# Fitting a helical minibinder to ribosomal protein eL38

A surface crowded with lysine and arginine poses a double chemical problem. Each side chain ends in a positive charge that is costly to remove from water, yet carries that charge on a flexible hydrocarbon stem. A binder must accommodate both parts. The target here, eukaryotic large ribosomal subunit protein eL38, presented such a surface on its strands and neighboring loops.

Target sequence: MMHPQKFVQSRPFSPLARGTWSSRTSNKMPRKIEEIKDFLLTARRKDAKSVKIKKNKDNVKFKVRCSRYLYTLVITDKEKAEKLKQSLPPGLAVKELK

The starting binder, 75 residues long: PSALEIAEELIEDYALASPEVARRYERVIDRAARSPAGRRLLARALDRVLARGGGTDEDDERILRRFRRRVRALQ

This is the structural model for those sequences.
Amino acid sequence: MMHPQKFVQSRPFSPLARGTWSSRTSNKMPRKIEEIKDFLLTARRKDAKSVKIKKNKDNVKFKVRCSRYLYTLVITDKEKAEKLKQSLPPGLAVKELK
Amino acid sequence: PSALEIAEELIEDYALASPEVARRYERVIDRAARSPAGRRLLARALDRVLARGGGTDEDDERILRRFRRRVRALQ
Repeated sequence: MMHPQKFVQSRPFSPLARGTWSSRTSNKMPRKIEEIKDFLLTARRKDAKSVKIKKNKDNVKFKVRCSRYLYTLVITDKEKAEKLKQSLPPGLAVKELK
Repeated sequence: PSALEIAEELIEDYALASPEVARRYERVIDRAARSPAGRRLLARALDRVLARGGGTDEDDERILRRFRRRVRALQ
């Protein structure tokens, strides 16, 4: 089915609400990012201040601090996590915690 | 950076730290909490970290809420 740009009837009820991280519950709930692409987009925001990375036994956690929220991505594939670490914006402060 | 901002960053690092490293953070935090001013600063920083979205990771949030209770119990 074609989706004309000017005819965006699904914008209030589309899956895009999930991708935009709406503030339906204000900021009571933590901000969890589920896809690497979305984390990179968040890290490229002008208000992104720093990224912290923690390698655990079973996963790697990435947290980007923005002006309003701390956004978190949890990756279980350590090879993908290493690639993400290398793909972070070069001007962004990155700290790896032990 | 303000003392509050420094405390917030310390608290965020504490929540992410391995158990071994977390014990080092706990000693620093306990030392700061010996004074009434330090306790107030830590409590304020904890509240701000939790209110600003302490992450979607329930384990990290649970650690921070437990630590906040500890700081409040020190009075």

All structures and binding effects described here were computed, and none was measured. Each variant was built on the current lead, the best design up to that point, and compared with it.

## S18K

The S18K variant ranked worse than the starting design. Binder Ser18, in the loop after helix 1, had made two kinds of hydrogen bond to the backbone of target Lys98, through its own backbone and through its side chain. The lysine variant could not be placed reliably on the target. Replacing a short hydroxyl group with a long cation probably sacrificed a hydrogen bond and added repulsion.

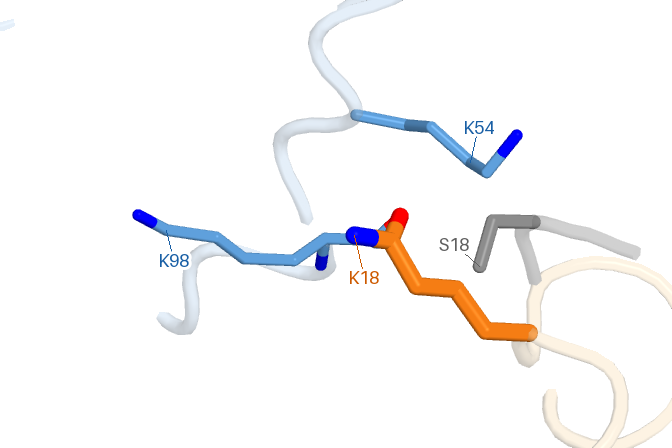
S18K near target Lys54 and Lys98, with the old side chain in gray, the new one in orange and target residues in blue. Throughout, dashed lines are the polar contacts of just the one model drawn; the text counts only contacts that most of the models share.

## D57I

D57I was predicted to destabilize the complex. In the loop before helix 4, binder Asp57 had rested against target Lys61 and formed a salt bridge with it. No dependable binding arrangement emerged for the variant, but isoleucine cannot pair with a charge, so loss of the bridge was a likely cause.

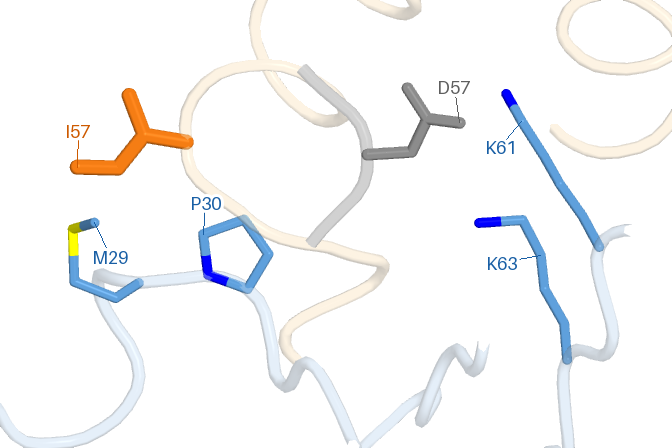
D57I laid onto the earlier design's pose, with target Met29, Pro30, Lys61 and Lys63.

## G55M

With G55M, the ranking stayed about the same. Binder Gly55, in that same loop, had only grazed target Arg31, whereas methionine lay against target Leu70. Binder Thr56 and Asp57 gained contacts with target Thr72, but binder Ser18 lost its backbone-to-backbone hydrogen bond with target Lys98. The gains and the loss may have cancelled, and the change was not kept.

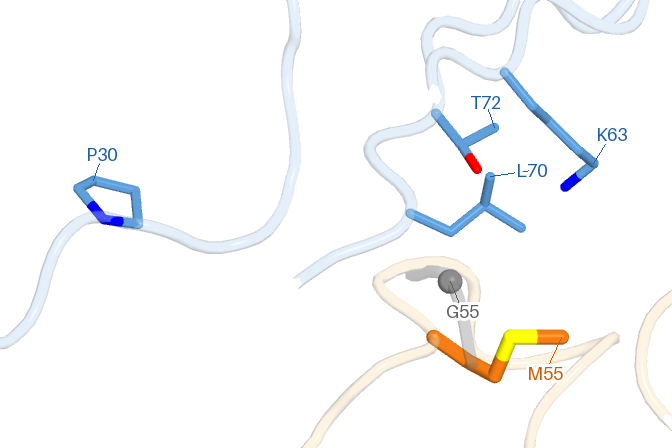
G55M with target Pro30, Lys63, Leu70 and Thr72.

## D57E

The D57E variant underperformed in silico. Glutamate retained the charge with which binder Asp57 had engaged target Lys61, yet the modelled complex was too uncertain to interpret. Because the two acids differ by just one methylene group, the result suggested that reach mattered here as well as charge.

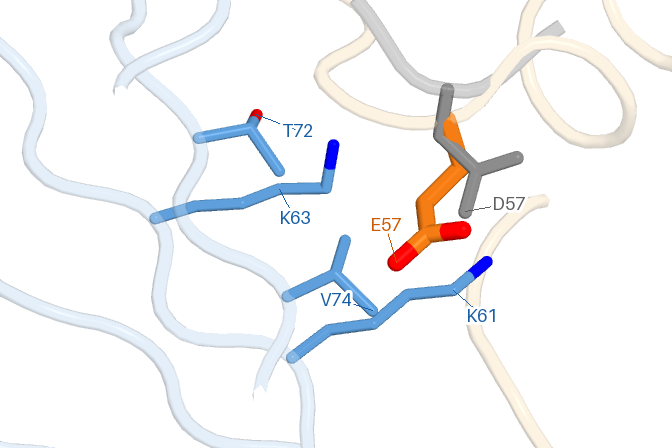
D57E superimposed on the earlier design's pose, with target Lys61, Lys63, Thr72 and Val74.

## D13I

Introducing D13I gave a design that ranked worse. Binder Asp13, on helix 1, had contacted target Lys52 and formed a salt bridge with it, while the variant had no trustworthy placement. A branched hydrocarbon would presumably leave the lysine's charge less well compensated.

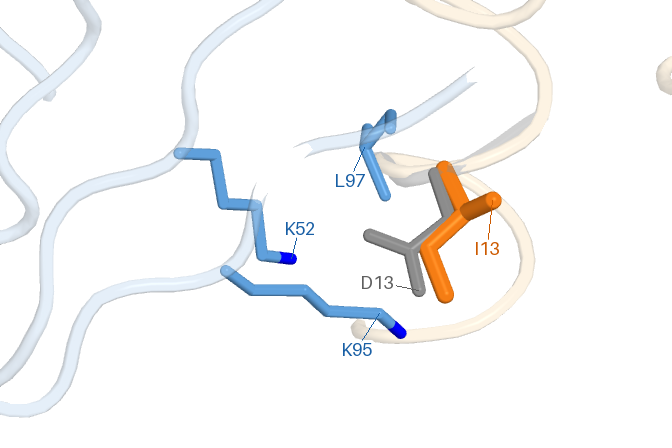
D13I laid onto the earlier design's pose, beside target Lys52, Lys95 and Leu97.

## D60Y

D60Y was expected to destabilize the complex. From helix 4, binder Asp60 had paired with both Lys61 and Lys63 of the target. The variant's contacts could not be established, but a bulky, neutral ring could replace neither salt bridge, which plausibly explained the decline.

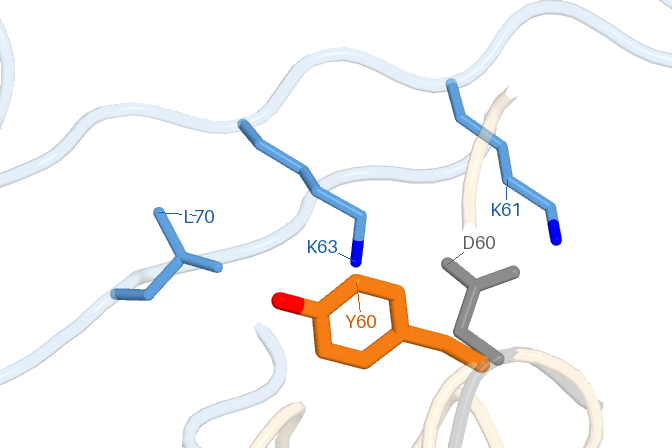
D60Y overlaid on the earlier design's pose, with target Lys61, Lys63 and Leu70.

## G54Y

The G54Y variant outperformed the starting design in silico and became the current lead. Binder Gly54, in the loop after helix 3, had made only glancing contact with target Lys63 and Leu70, and tyrosine did likewise. The contacts therefore did not explain the gain. One possibility was that replacing glycine restricted the loop's flexibility.

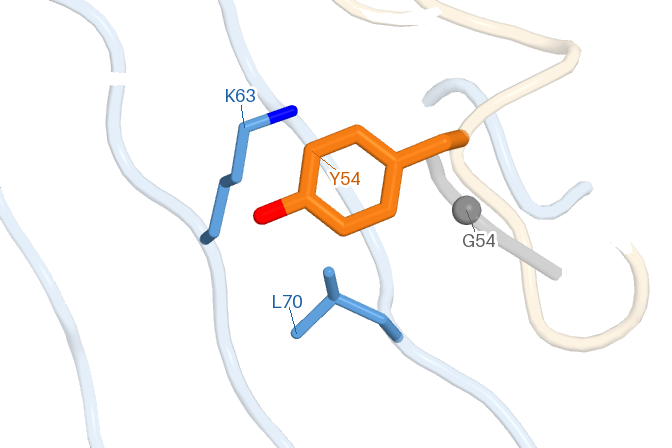
G54Y beside target Lys63 and Leu70.

## T56S

Added to the G54Y design, T56S ranked about level with it. Binder Thr56, a loop residue, had leaned on target Arg31 and Lys32, whereas serine merely brushed target Lys32 and Thr72. Threonine's extra methyl group apparently made little net difference in this setting, and the current lead was unchanged.

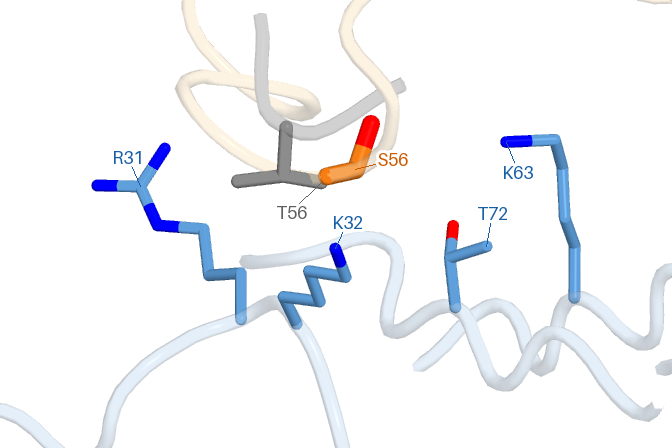
T56S with target Arg31, Lys32, Lys63 and Thr72.

## L16M

L16M was predicted to stabilize the complex and joined G54Y in the current lead. On helix 1, binder Leu16 had nestled among target Lys52, Lys54, Lys63 and Leu97. Methionine kept these partners except Lys54, so the benefit did not come from reaching more residues. Its flexible, unbranched side chain may have fitted better between the lysine stems and the leucine.

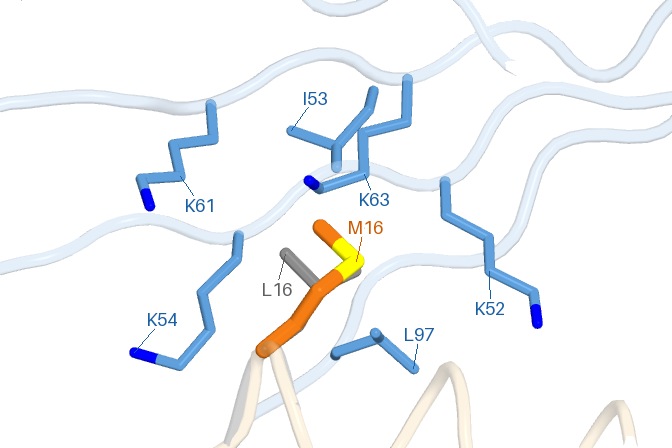
L16M with the old binder laid onto the new pose, among target Lys52, Ile53, Lys54, Lys61, Lys63 and Leu97.

## D57E on G54Y/L16M

In this background, D57E again ranked worse. Binder Asp57 now bridged target Lys61 and Lys63 and touched target Thr72; glutamate kept Lys61 and Thr72 but lost the Lys63 bridge. Contacts also changed elsewhere. Binder Tyr54 exchanged target Leu70 for Lys28, binder Glu12 lost its bridge to target Lys52, and binder Arg52 lost a backbone hydrogen bond to target Leu70. New contacts from binder Asp13 and Gly55 apparently did not compensate. Both tests pointed to the shorter acid as the better fit.

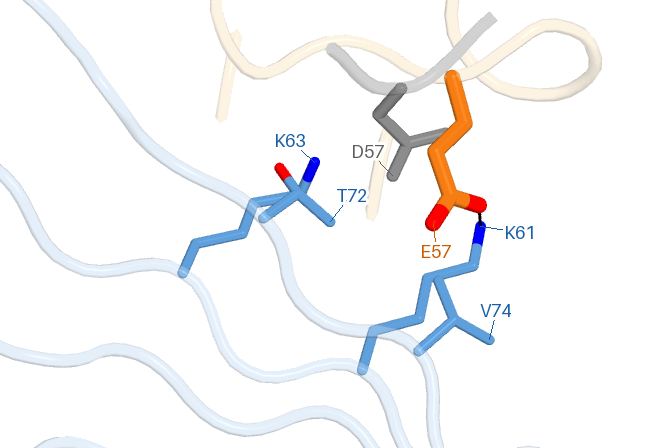
D57E with target Lys61, Lys63, Thr72 and Val74.

## D13W

The D13W variant ranked far worse. In the current lead, binder Asp13 formed salt bridges with target Lys52 and Lys95 and sat against target Leu97. With tryptophan, the binder's position became uncertain. The large indole removed the charge and may also have crowded the site.

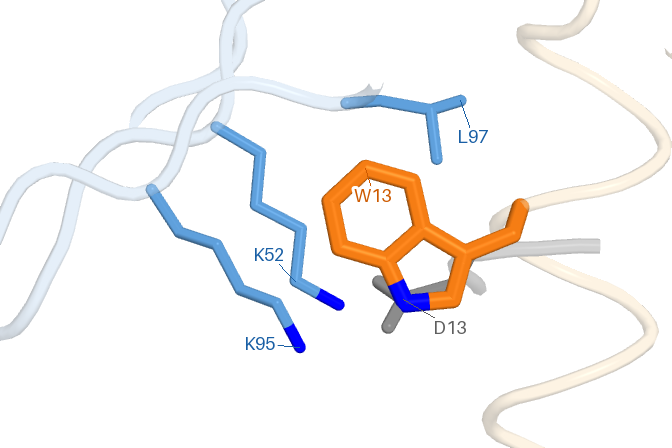
D13W near target Lys52, Lys95 and Leu97.

## D13Y

D13Y underperformed by a wide margin in silico. It removed the same carboxylate that had joined target Lys52 and Lys95, and it too gave no reliable model of the complex. Isoleucine, tryptophan and tyrosine differ in shape and polarity but are all uncharged, so lost charge pairing was the simplest shared explanation.

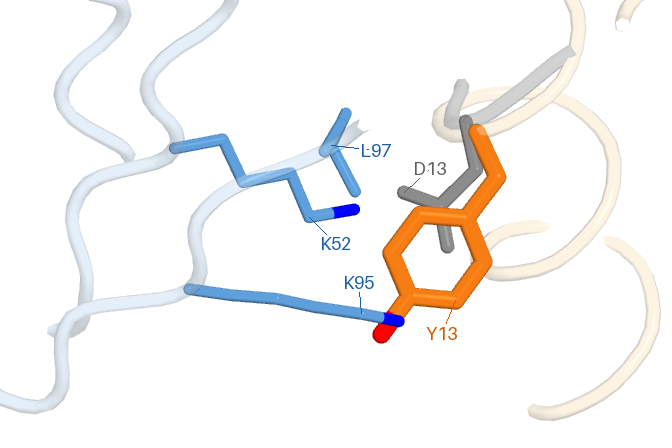
D13Y laid onto the earlier design's pose, with target Lys52, Lys95 and Leu97.

## R52Q

R52Q left the ranking essentially unchanged. Binder Arg52, on helix 3, had held its positive charge close to target Arg65. Glutamine hydrogen-bonded to that arginine and preserved the backbone hydrogen bond with target Leu70, although binder Tyr54 lost its packing against Leu70. That loss may have offset any relief from repulsion. Arginine stayed in the current lead.

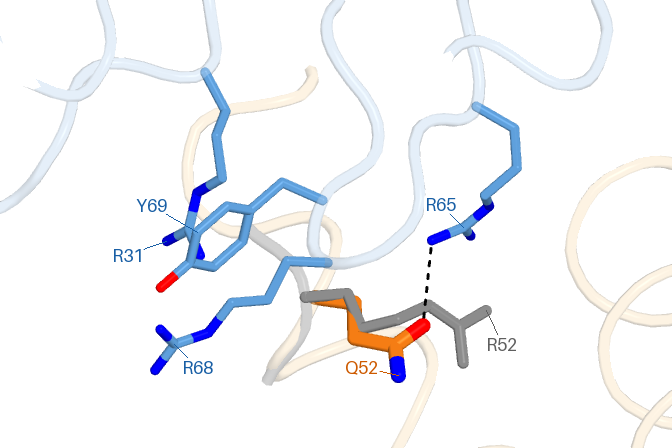
R52Q with target Arg31, Arg65, Arg68 and Tyr69.

## E12D

The E12D change was predicted to destabilize the complex. Binder Glu12, on helix 1, had formed salt bridges with target Lys52 and Arg65, while aspartate reached only Arg65. In contrast to binder position 57, this position seemed to need the longer acid to span two partners.

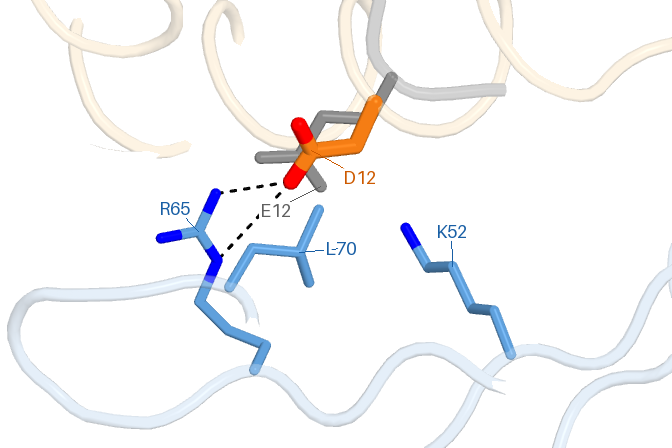
E12D beside target Lys52, Arg65 and Leu70.

## T56S on G54Y/L16M

This time T56S ranked far better and was carried into the current lead. Binder Thr56 had lain against target Pro30 and hydrogen-bonded to the backbone of target Leu70. Serine instead contacted target Arg31 and hydrogen-bonded to target Thr72. The backbones of binder Ala51 and Tyr54 gained hydrogen bonds to target Arg31, while Tyr54 gave up its packing against target Leu70.

Removing the methyl group may have let the loop settle against the arginine. The same change had been neutral before L16M, showing that a change's computed effect can depend on a residue distant in sequence.

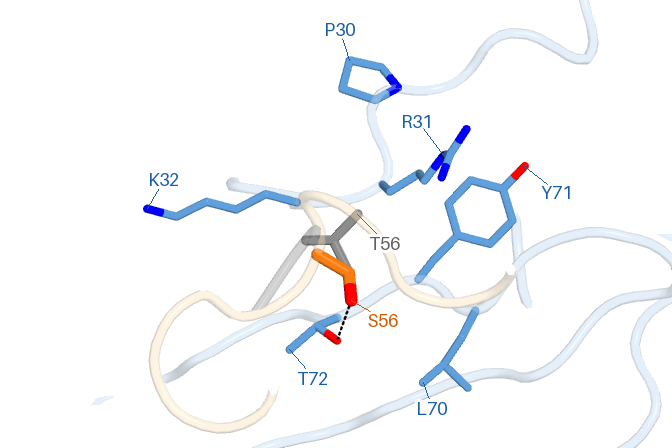
T56S among target Pro30, Arg31, Lys32, Leu70, Tyr71 and Thr72.

## E12Y

E12Y was predicted to destabilize the complex severely. Tyrosine at binder position 12 rested on target Leu70 in place of the salt bridges to target Lys52 and Arg65, and the binder shifted. Binder Tyr54 regained contact with Leu70, but the backbone hydrogen bonds to target Arg31 disappeared, as did the packing of binder Asp13 against target Leu97. The added nonpolar contact appeared a poor exchange for the charge pairs.

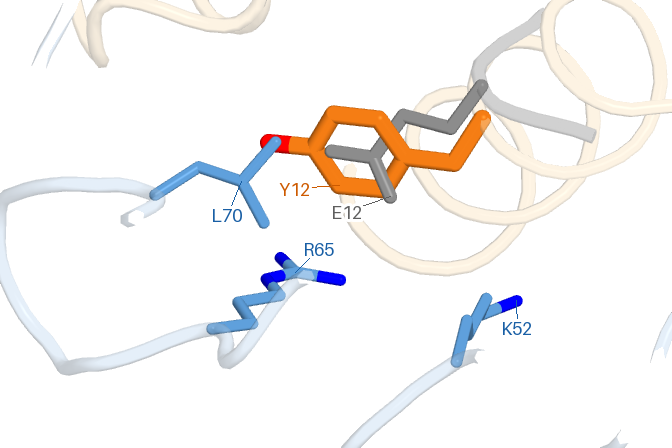
E12Y with target Lys52, Arg65 and Leu70.

## G54Y/L16M/T56S

The best design overall carried G54Y/L16M/T56S. It ranked far better than the starting design, and its interface was predicted with confidence.

Final sequence: PSALEIAEELIEDYAMASPEVARRYERVIDRAARSPAGRRLLARALDRVLARGYGSDEDDERILRRFRRRVRALQ

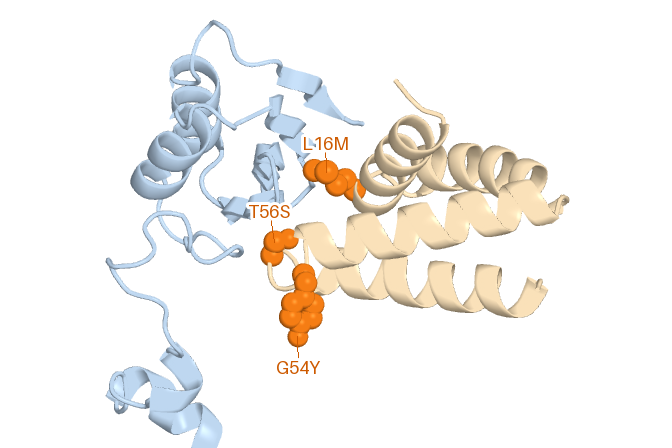
The whole final complex, with the target in pale blue, the binder in pale orange and the side chains changed by G54Y/L16M/T56S as orange spheres.

## What eL38 asked of a binder

The predictions favored acids placed to meet two target charges at once: binder Glu12 with Lys52 and Arg65, binder Asp13 with Lys52 and Lys95, and binder Asp57 and Asp60 with Lys61 and Lys63. Length mattered, with glutamate preferred at 12 and aspartate at 57. Binder Glu8 and Glu9 added salt bridges but were never varied.

Alongside these acids, the models preferred methionine at binder position 16, against lysine stems and target Leu97, and serine over lysine at 18, beside the backbone of target Lys98. In the binder loop after helix 3, they favored tyrosine over glycine at 54 and, once Met16 was present, a small hydrogen-bonding serine at 56. Binder positions 52 and 55 tolerated the changes tried without benefit.

The predictions argued against adding positive charge at binder position 18, altering the length of the acids at 12 and 57, and trading a paired carboxylate for an aliphatic or aromatic side chain.